# Substitutions in a minibinder against a molybdate transport regulator

The target was the molybdate transport system regulatory protein from Pseudomonadota, or possibly one domain of it: MSNTSIKIRLHHHDNIAFGPGKADLLDAIKEYGSISAAGRSMGMSYKRAWDLVQTMNQSFKQPLVTTSKGGNQKGGAVVTDLGETVLLQYREAQKMADIATAEQLKILSKLLSK

The starting design was a minibinder of 73 residues: SLDYENMGLDEFASLVFKAFKKVGYDIEELTEEQAKEVAPKVLAQLMREHGEGANPDVVMKKIEEVIKAQFAQ

Predicted starting complex, target first:
Amino acid sequence: MSNTSIKIRLHHHDNIAFGPGKADLLDAIKEYGSISAAGRSMGMSYKRAWDLVQTMNQSFKQPLVTTSKGGNQKGGAVVTDLGETVLLQYREAQKMADIATAEQLKILSKLLSK
Amino acid sequence: SLDYENMGLDEFASLVFKAFKKVGYDIEELTEEQAKEVAPKVLAQLMREHGEGANPDVVMKKIEEVIKAQFAQ
């Protein structure tokens, strides 16, 4: 069933540095080019989306998202090279976990209530 | 002084959200109408911090754009 899954969250120094929501937000920023539009696509407020960006940028050695300079641009947010690397490695980690646990998830899926 | 006219919405929004906090509000806890009522205080705060040479009417219009984006569906 498509609604049974394992979610990975990256813990570092007793904090959650990265996870599914932050990964999805990076993808949305790449797609829409602005934090405002990215947040809206995910059903979250502008402030909430900005708070997630701030948290990500503080969790890593360099920012994952920067604002671009622009005259009358409506947004201008960019995922950095480090942001691209973090996103790629996170998605690969999730993919590997899905493969490694596929049999257990299949069994567990049948035991969950409908 | 910051170039508010050429600043993108996302960068400007960061300043607005911080200014709301500095004048005592969390915009997440406000209605759109309440945020608009607080906007003059937010404008005053931004003009104090980085307002040299800035047109307050332009800055207020951009504050209103951020508020509109915050409460957009």
């Amino acid at each position: 069933m498509s609604n049974t899954s394992i979610k990975i969250r990256l813990h570092h120094h007793d904090n959650i540095a990265f996870g599914p929501g932050k990964a999805d937000l990076l993808d949305a920023i790449k797609e829409y080019g602005s934090i405002s539009a990215a947040g809206r696509s995910m059903g979250m407020s502008y402030k909430r989306a900005w708070d997630l960006v701030q948290t990500m940028n503080q969790s890593f050695k360099q920012p994952l998202v920067t604002t671009s300079k622009g005259g009358n641009q409506k947004g201008g947010a960019v995922v950095t090279d480090l942001g691209e690397t973090v996103l790629l490695q996170y998605r690969e980690a999730q993919k590997m976990a899905d493969i490694a646990t596929a049999e257990q998830l299949k069994i567990l899926s049948k035991l969950l209530s409908k | 002084s910051l170039d508010y006219e050429n600043m993108g919405l996302d960068e400007f929004a960061s300043l607005v959200f911080k200014a709301f906090k500095k004048v005592g509000y969390d915009i997440e806890e406000l209605t759109e109408e309440q945020a608009k009522e607080v906007a003059p205080k937010v404008l005053a705060q931004l003009m104090r911090e980085h307002g040299e040479g800035a047109n307050p009417d332009v800055v207020m219009k951009k504050i209103e754009e951020v508020i509109k984006a915050q409460f957009a569906q």

The site on the target comprised a helix bearing Y46, K47, R48 and W50, a patch at S34, I35 and S36, and a strand that led from T67 into a glycine-rich loop. The binder faced it with helix 1, the flanking loops and part of helix 3. All structures and binding outcomes described here were computed, not measured.

## The loops flanking helix 1

Candidate 1 carried A13R+D26K+E28I. In the starting binder, A13 rested on target Y46, D26 grazed target K47, and E28 lay against K47 while hydrogen bonding to target S45 and the R48 backbone. Against the target, these substitutions made for a far worse predicted binder, with no reliable pose. Crowding at Y46 or the removal of acids near K47 and R48 could have been responsible.

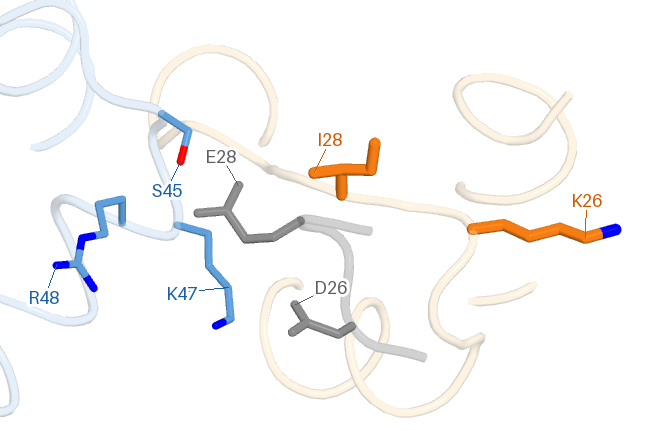
E28I and D26K overlaid on the earlier pose, with old side chains gray, new ones orange, and target S45, K47 and R48 blue. These views use one predicted model apiece and draw its polar contacts as dashes; the text follows the consensus of the predictions, so the two can differ.

Candidate 2, N6Y, changed a loop residue that only brushed target G70 and G71. With this substitution, predicted engagement was impaired. The tyrosine lay against target G71 and their backbones formed a hydrogen bond, but the binder shifted and its D10 lost a backbone hydrogen bond to target Y46. The added contact may have cost helix 1 its seating.

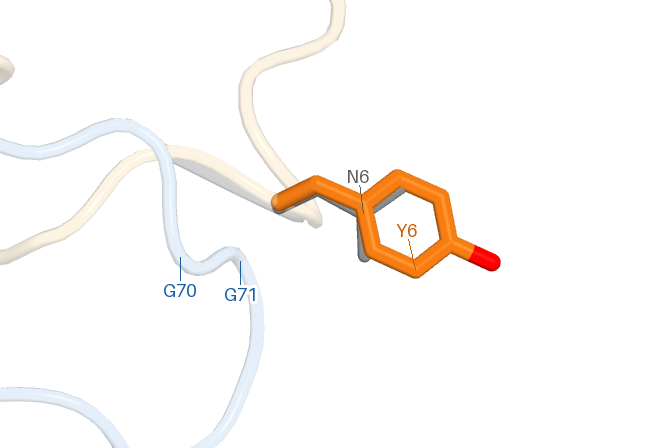
N6Y beside target G70 and G71.

Candidate 3 combined G8H+E11H+E28W. Binder G8 had skimmed target G70 and G75, E11 in helix 1 had touched target T67, and E28 had met target S45, K47 and R48. The variant showed a predicted affinity gain and became the running best. In a shifted pose, H8 touched target G76, H11 hydrogen bonded to target T67 and lay along T67, S68 and K69, and W28 covered target K47, W50, D51 and Q54. This comparison alone could not apportion the credit.

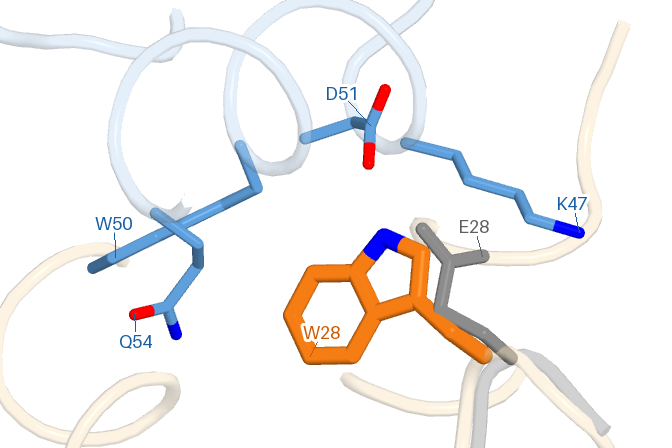
E28W near target K47, W50, D51 and Q54, with the old binder overlaid on the new pose.

## The aromatic center and its rim

Candidate 4, F17S, removed a helix 1 ring that leaned on target W50. This variant probably bound far worse, and it could not be placed with confidence. Serine was presumably too small and polar to cover the indole.

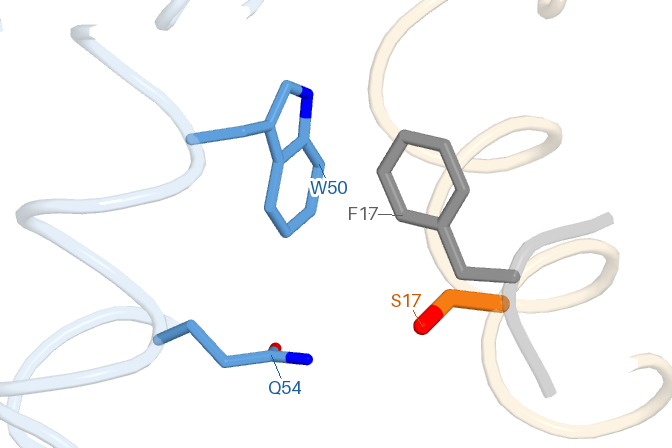
F17S beside target W50 and Q54.

Candidate 5 carried M7T+H8R+Q70Y. Binder M7 had no steady partner, H8 touched target G76, and Q70 in helix 3 lay against target K47. The computed effect on binding, judged against the running best, was a large reduction. No dependable pose emerged to explain it, although a rigid tyrosine may have fitted poorly beside K47.

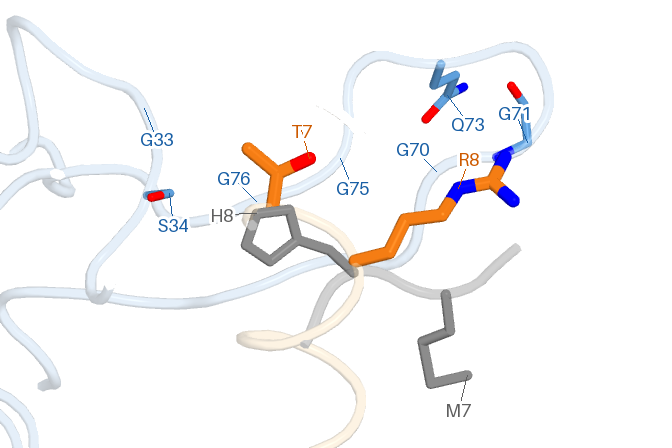
H8R and M7T near target S34, G70, Q73 and G76.

Candidate 6, H8E+H11N+W28R, replaced the binder histidines facing target G76 and T67 through K69, along with the tryptophan spanning target K47, W50, D51 and Q54. The combination made for a much poorer predicted binder, without a settled pose. Asparagine may have lacked histidine's reach, or arginine may have been repelled by target K47.

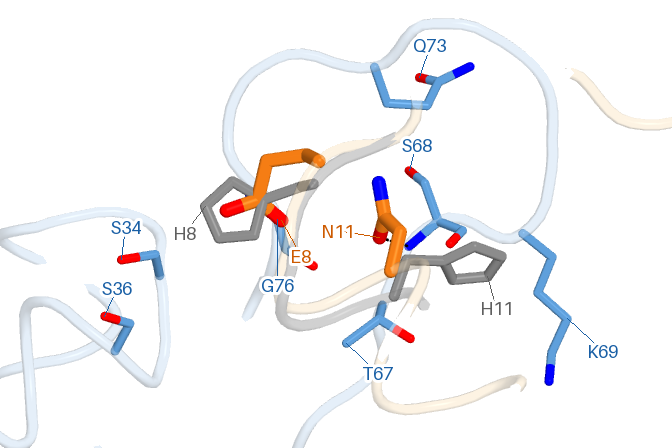
H11N and H8E near target T67, S68, K69 and G76.

Candidate 7, W28E, exchanged that same tryptophan on the target helix for the original glutamate. Predicted engagement was enhanced, and this became the running best, with H8 and H11 retained. The pose shifted again: E28 hydrogen bonded to target S45 and lay against K47, while binder L9 recovered a backbone hydrogen bond to target Y46. An acid apparently suited this positively charged helix end better than a broad ring did.

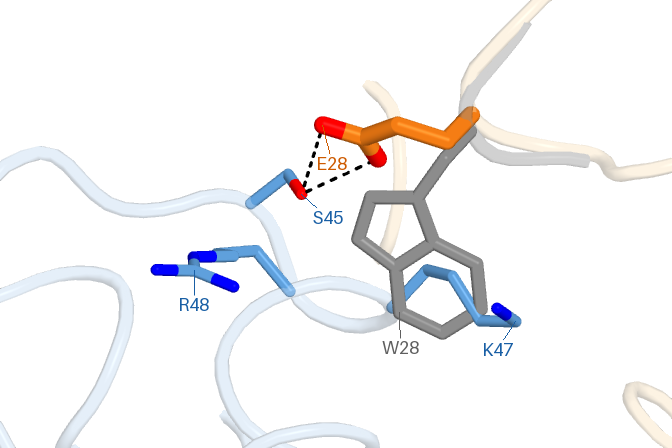
W28E near target S45, K47 and R48, with the old binder overlaid on the new pose.

## The face of helix 1

Candidate 8 carried F17I+K18R+D26Y. Binder F17 now nestled among target Y46, K47 and W50, K18 touched W50, and D26 formed a salt bridge with K47. The variant showed a large predicted affinity loss and gave no trustworthy pose. Losing either the ring or the salt bridge was a plausible cause, but neither was isolated.

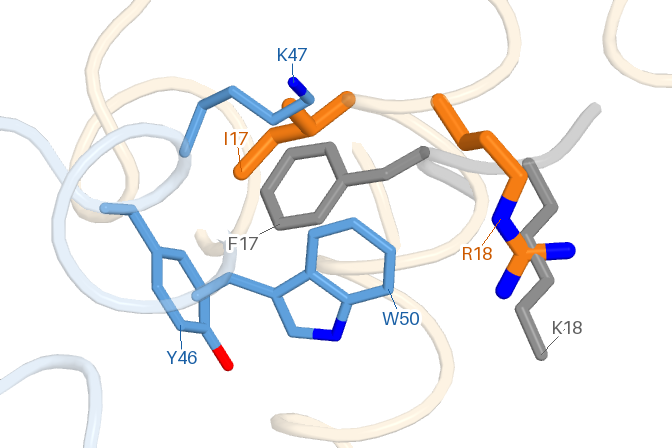
F17I and K18R overlaid on the earlier pose beside target Y46, K47 and W50.

Candidate 9 combined N6Q+D10E+A13T. Binder N6 grazed the target's glycine-rich loop, A13 rested on target Y46, and D10 hydrogen bonded to Y46 and to the backbone of target I35 and S36. This variant probably bound far worse, and its placement was uncertain. Glutamate's extra methylene may have misaligned the hydrogen bonds, or branched threonine may have crowded Y46.

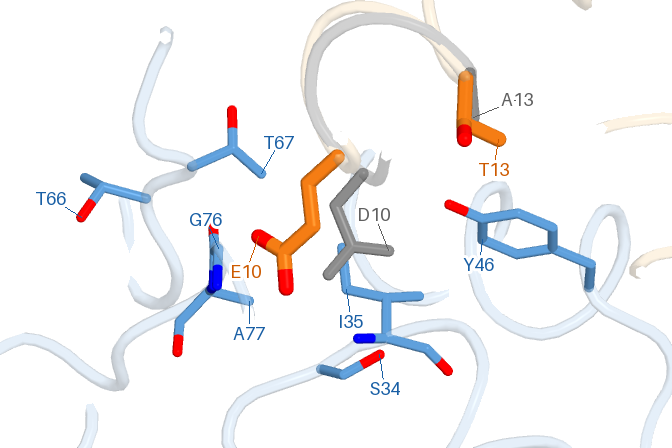
D10E and A13T overlaid on the earlier pose near target S34, I35, Y46 and T67.

Candidate 10, F17L, changed only the ring lying among target Y46, K47 and W50. The computed effect was a steep reduction in binding, with no convincing pose. Because leucine is also hydrophobic, the site seemed to need phenylalanine's size and flat shape as well.

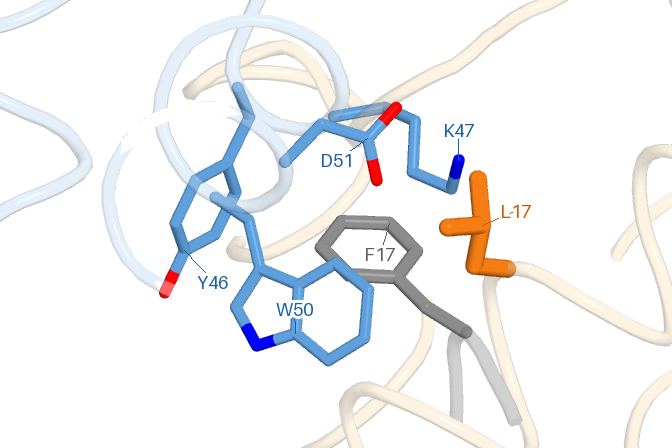
F17L overlaid on the earlier pose beside target Y46, K47, W50 and D51.

## The target's glycine-rich loop

Candidate 11, H8G, removed a side chain that touched target S68, G70, Q73 and G76, from a residue that hydrogen bonded to the backbone of target K69 and Q73. The substitution made for a better predicted binder and was carried forward. G8 formed a backbone-to-backbone hydrogen bond with target S68, and binder D10 and H11 both settled against target T67. Glycine probably let the chains approach more closely, outweighing the lost contacts.

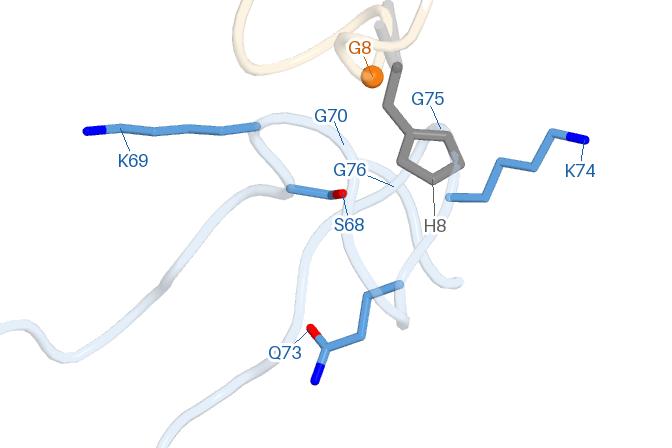
H8G beside target S68, K69, G70, Q73 and G76.

## Around target Y46

Candidate 12, Q70V, replaced the helix 3 amide that hydrogen bonded to the backbone of target Y46 and K47. Predicted engagement was severely impaired. Valine touched Y46 but could not supply those bonds, which likely explained the loss. Binder V66 also left Y46, and E28 came near the like charge of target D51.

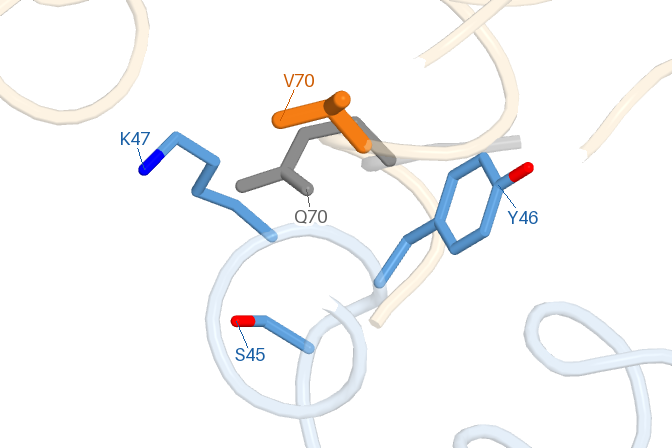
Q70V beside target S45, Y46 and K47.

Candidate 13, F17Y, added a hydroxyl to the ring held among target Y46, K47 and W50. The variant showed a large predicted affinity loss. Tyrosine kept the same partners, so its own contacts did not explain the result. Binder V66 lost contact with Y46, however, and Q70 lost its bond to the Y46 backbone, suggesting that the hydroxyl disturbed the neighboring fit.

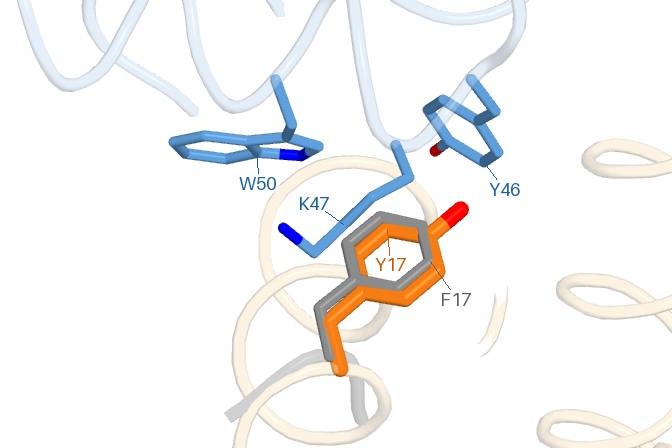
F17Y among target Y46, K47 and W50.

Candidate 14 carried L9R+E28V+A69Q. The backbone of binder L9 hydrogen bonded to target Y46, A69 in helix 3 rested on the same tyrosine, and E28 engaged target S45, K47 and R48. This variant probably bound far worse, and no pose was well supported. Removal of the acid or added bulk beside Y46 could each have contributed.

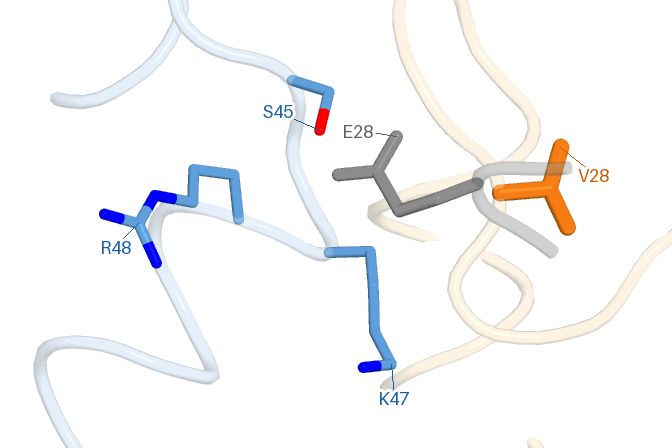
E28V overlaid on the earlier pose near target S45, K47 and R48.

Candidate 15, A13E, replaced the helix 1 methyl group resting on target Y46. Judged against the running best, its predicted effect was a sharp reduction in binding, and the binder could not be reliably positioned. The space seemed too tight for a longer, charged residue, consistent with the combinations containing A13R and A13T.

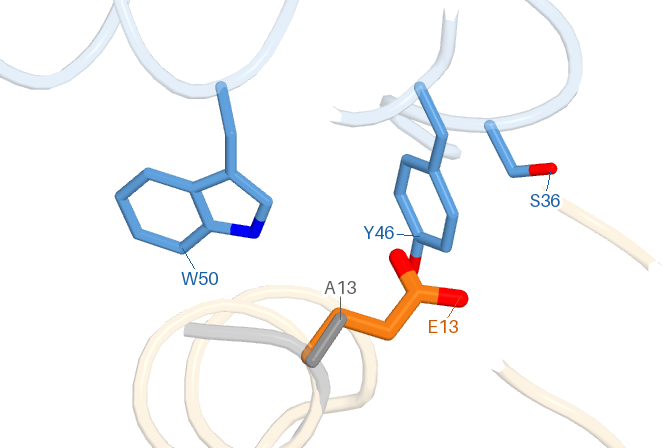
A13E overlaid on the earlier pose near target S36, Y46 and W50.

Candidate 16, Q70R, exchanged the glutamine bonded to the backbone of target Y46 and K47. It made for a far worse predicted binder, lacking a credible pose. Backbone NH groups at the start of a helix favor hydrogen bond acceptors, and the side chain of arginine, like that of valine, presumably could not fill that role.

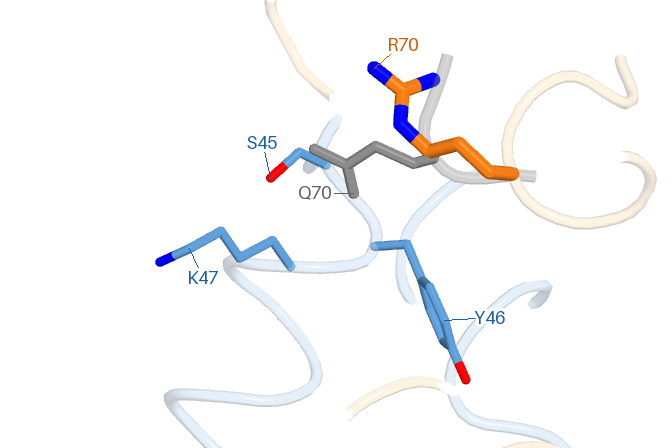
Q70R beside target S45, Y46 and K47.

Candidate 17 combined M7E+S14T+A69S, at binder positions that touched target K69, W50 and Y46, respectively. Predicted engagement was impaired. E7 only grazed target K74, T14 added a hydrogen bond to W50, and S69 stayed on Y46. Binder G8 and E28 lost their bonds to the backbone of target S68 and R48, respectively. Such losses may have outweighed the gains, though no single substitution could be blamed.

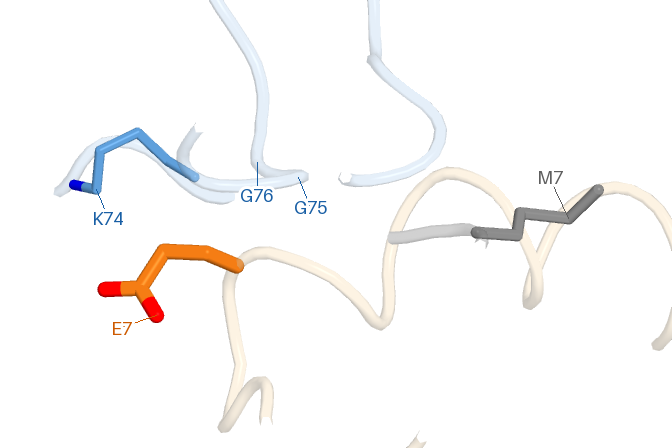
M7E near target K74, G75 and G76, with the old binder overlaid on the new pose.

## The whole interface

The best design overall was candidate 11: SLDYENMGLDHFASLVFKAFKKVGYDIEELTEEQAKEVAPKVLAQLMREHGEGANPDVVMKKIEEVIKAQFAQ

With positions 8 and 28 restored, it differed from the start only by E11H, yet its predicted binding was far better. That comparison isolated the histidine, whose advantage probably came from hydrogen bonding to target T67 and extending along S68 and K69.

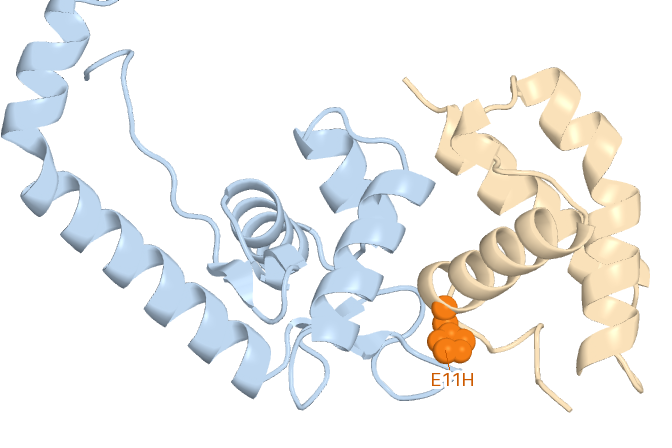
The final complex, with the target pale blue, the binder pale orange and the E11H side chain as orange spheres.

The predictions favored a binder that enclosed target Y46, K47 and W50, with phenylalanine at position 17, a small alanine at 13 and, less certainly, another at 69. Around that center they favored histidine at 11, flexible glycine at 8, and hydrogen bond acceptors facing the target backbone: glutamine at 70, glutamate at 28 and aspartate at 10, although D10 was changed only in combination. They disfavored smaller or hydroxylated replacements for binder F17, bulk or charge at 13, loss of the amide at 70, and rings at loop positions 6, 8 and 28, even where those rings added contacts.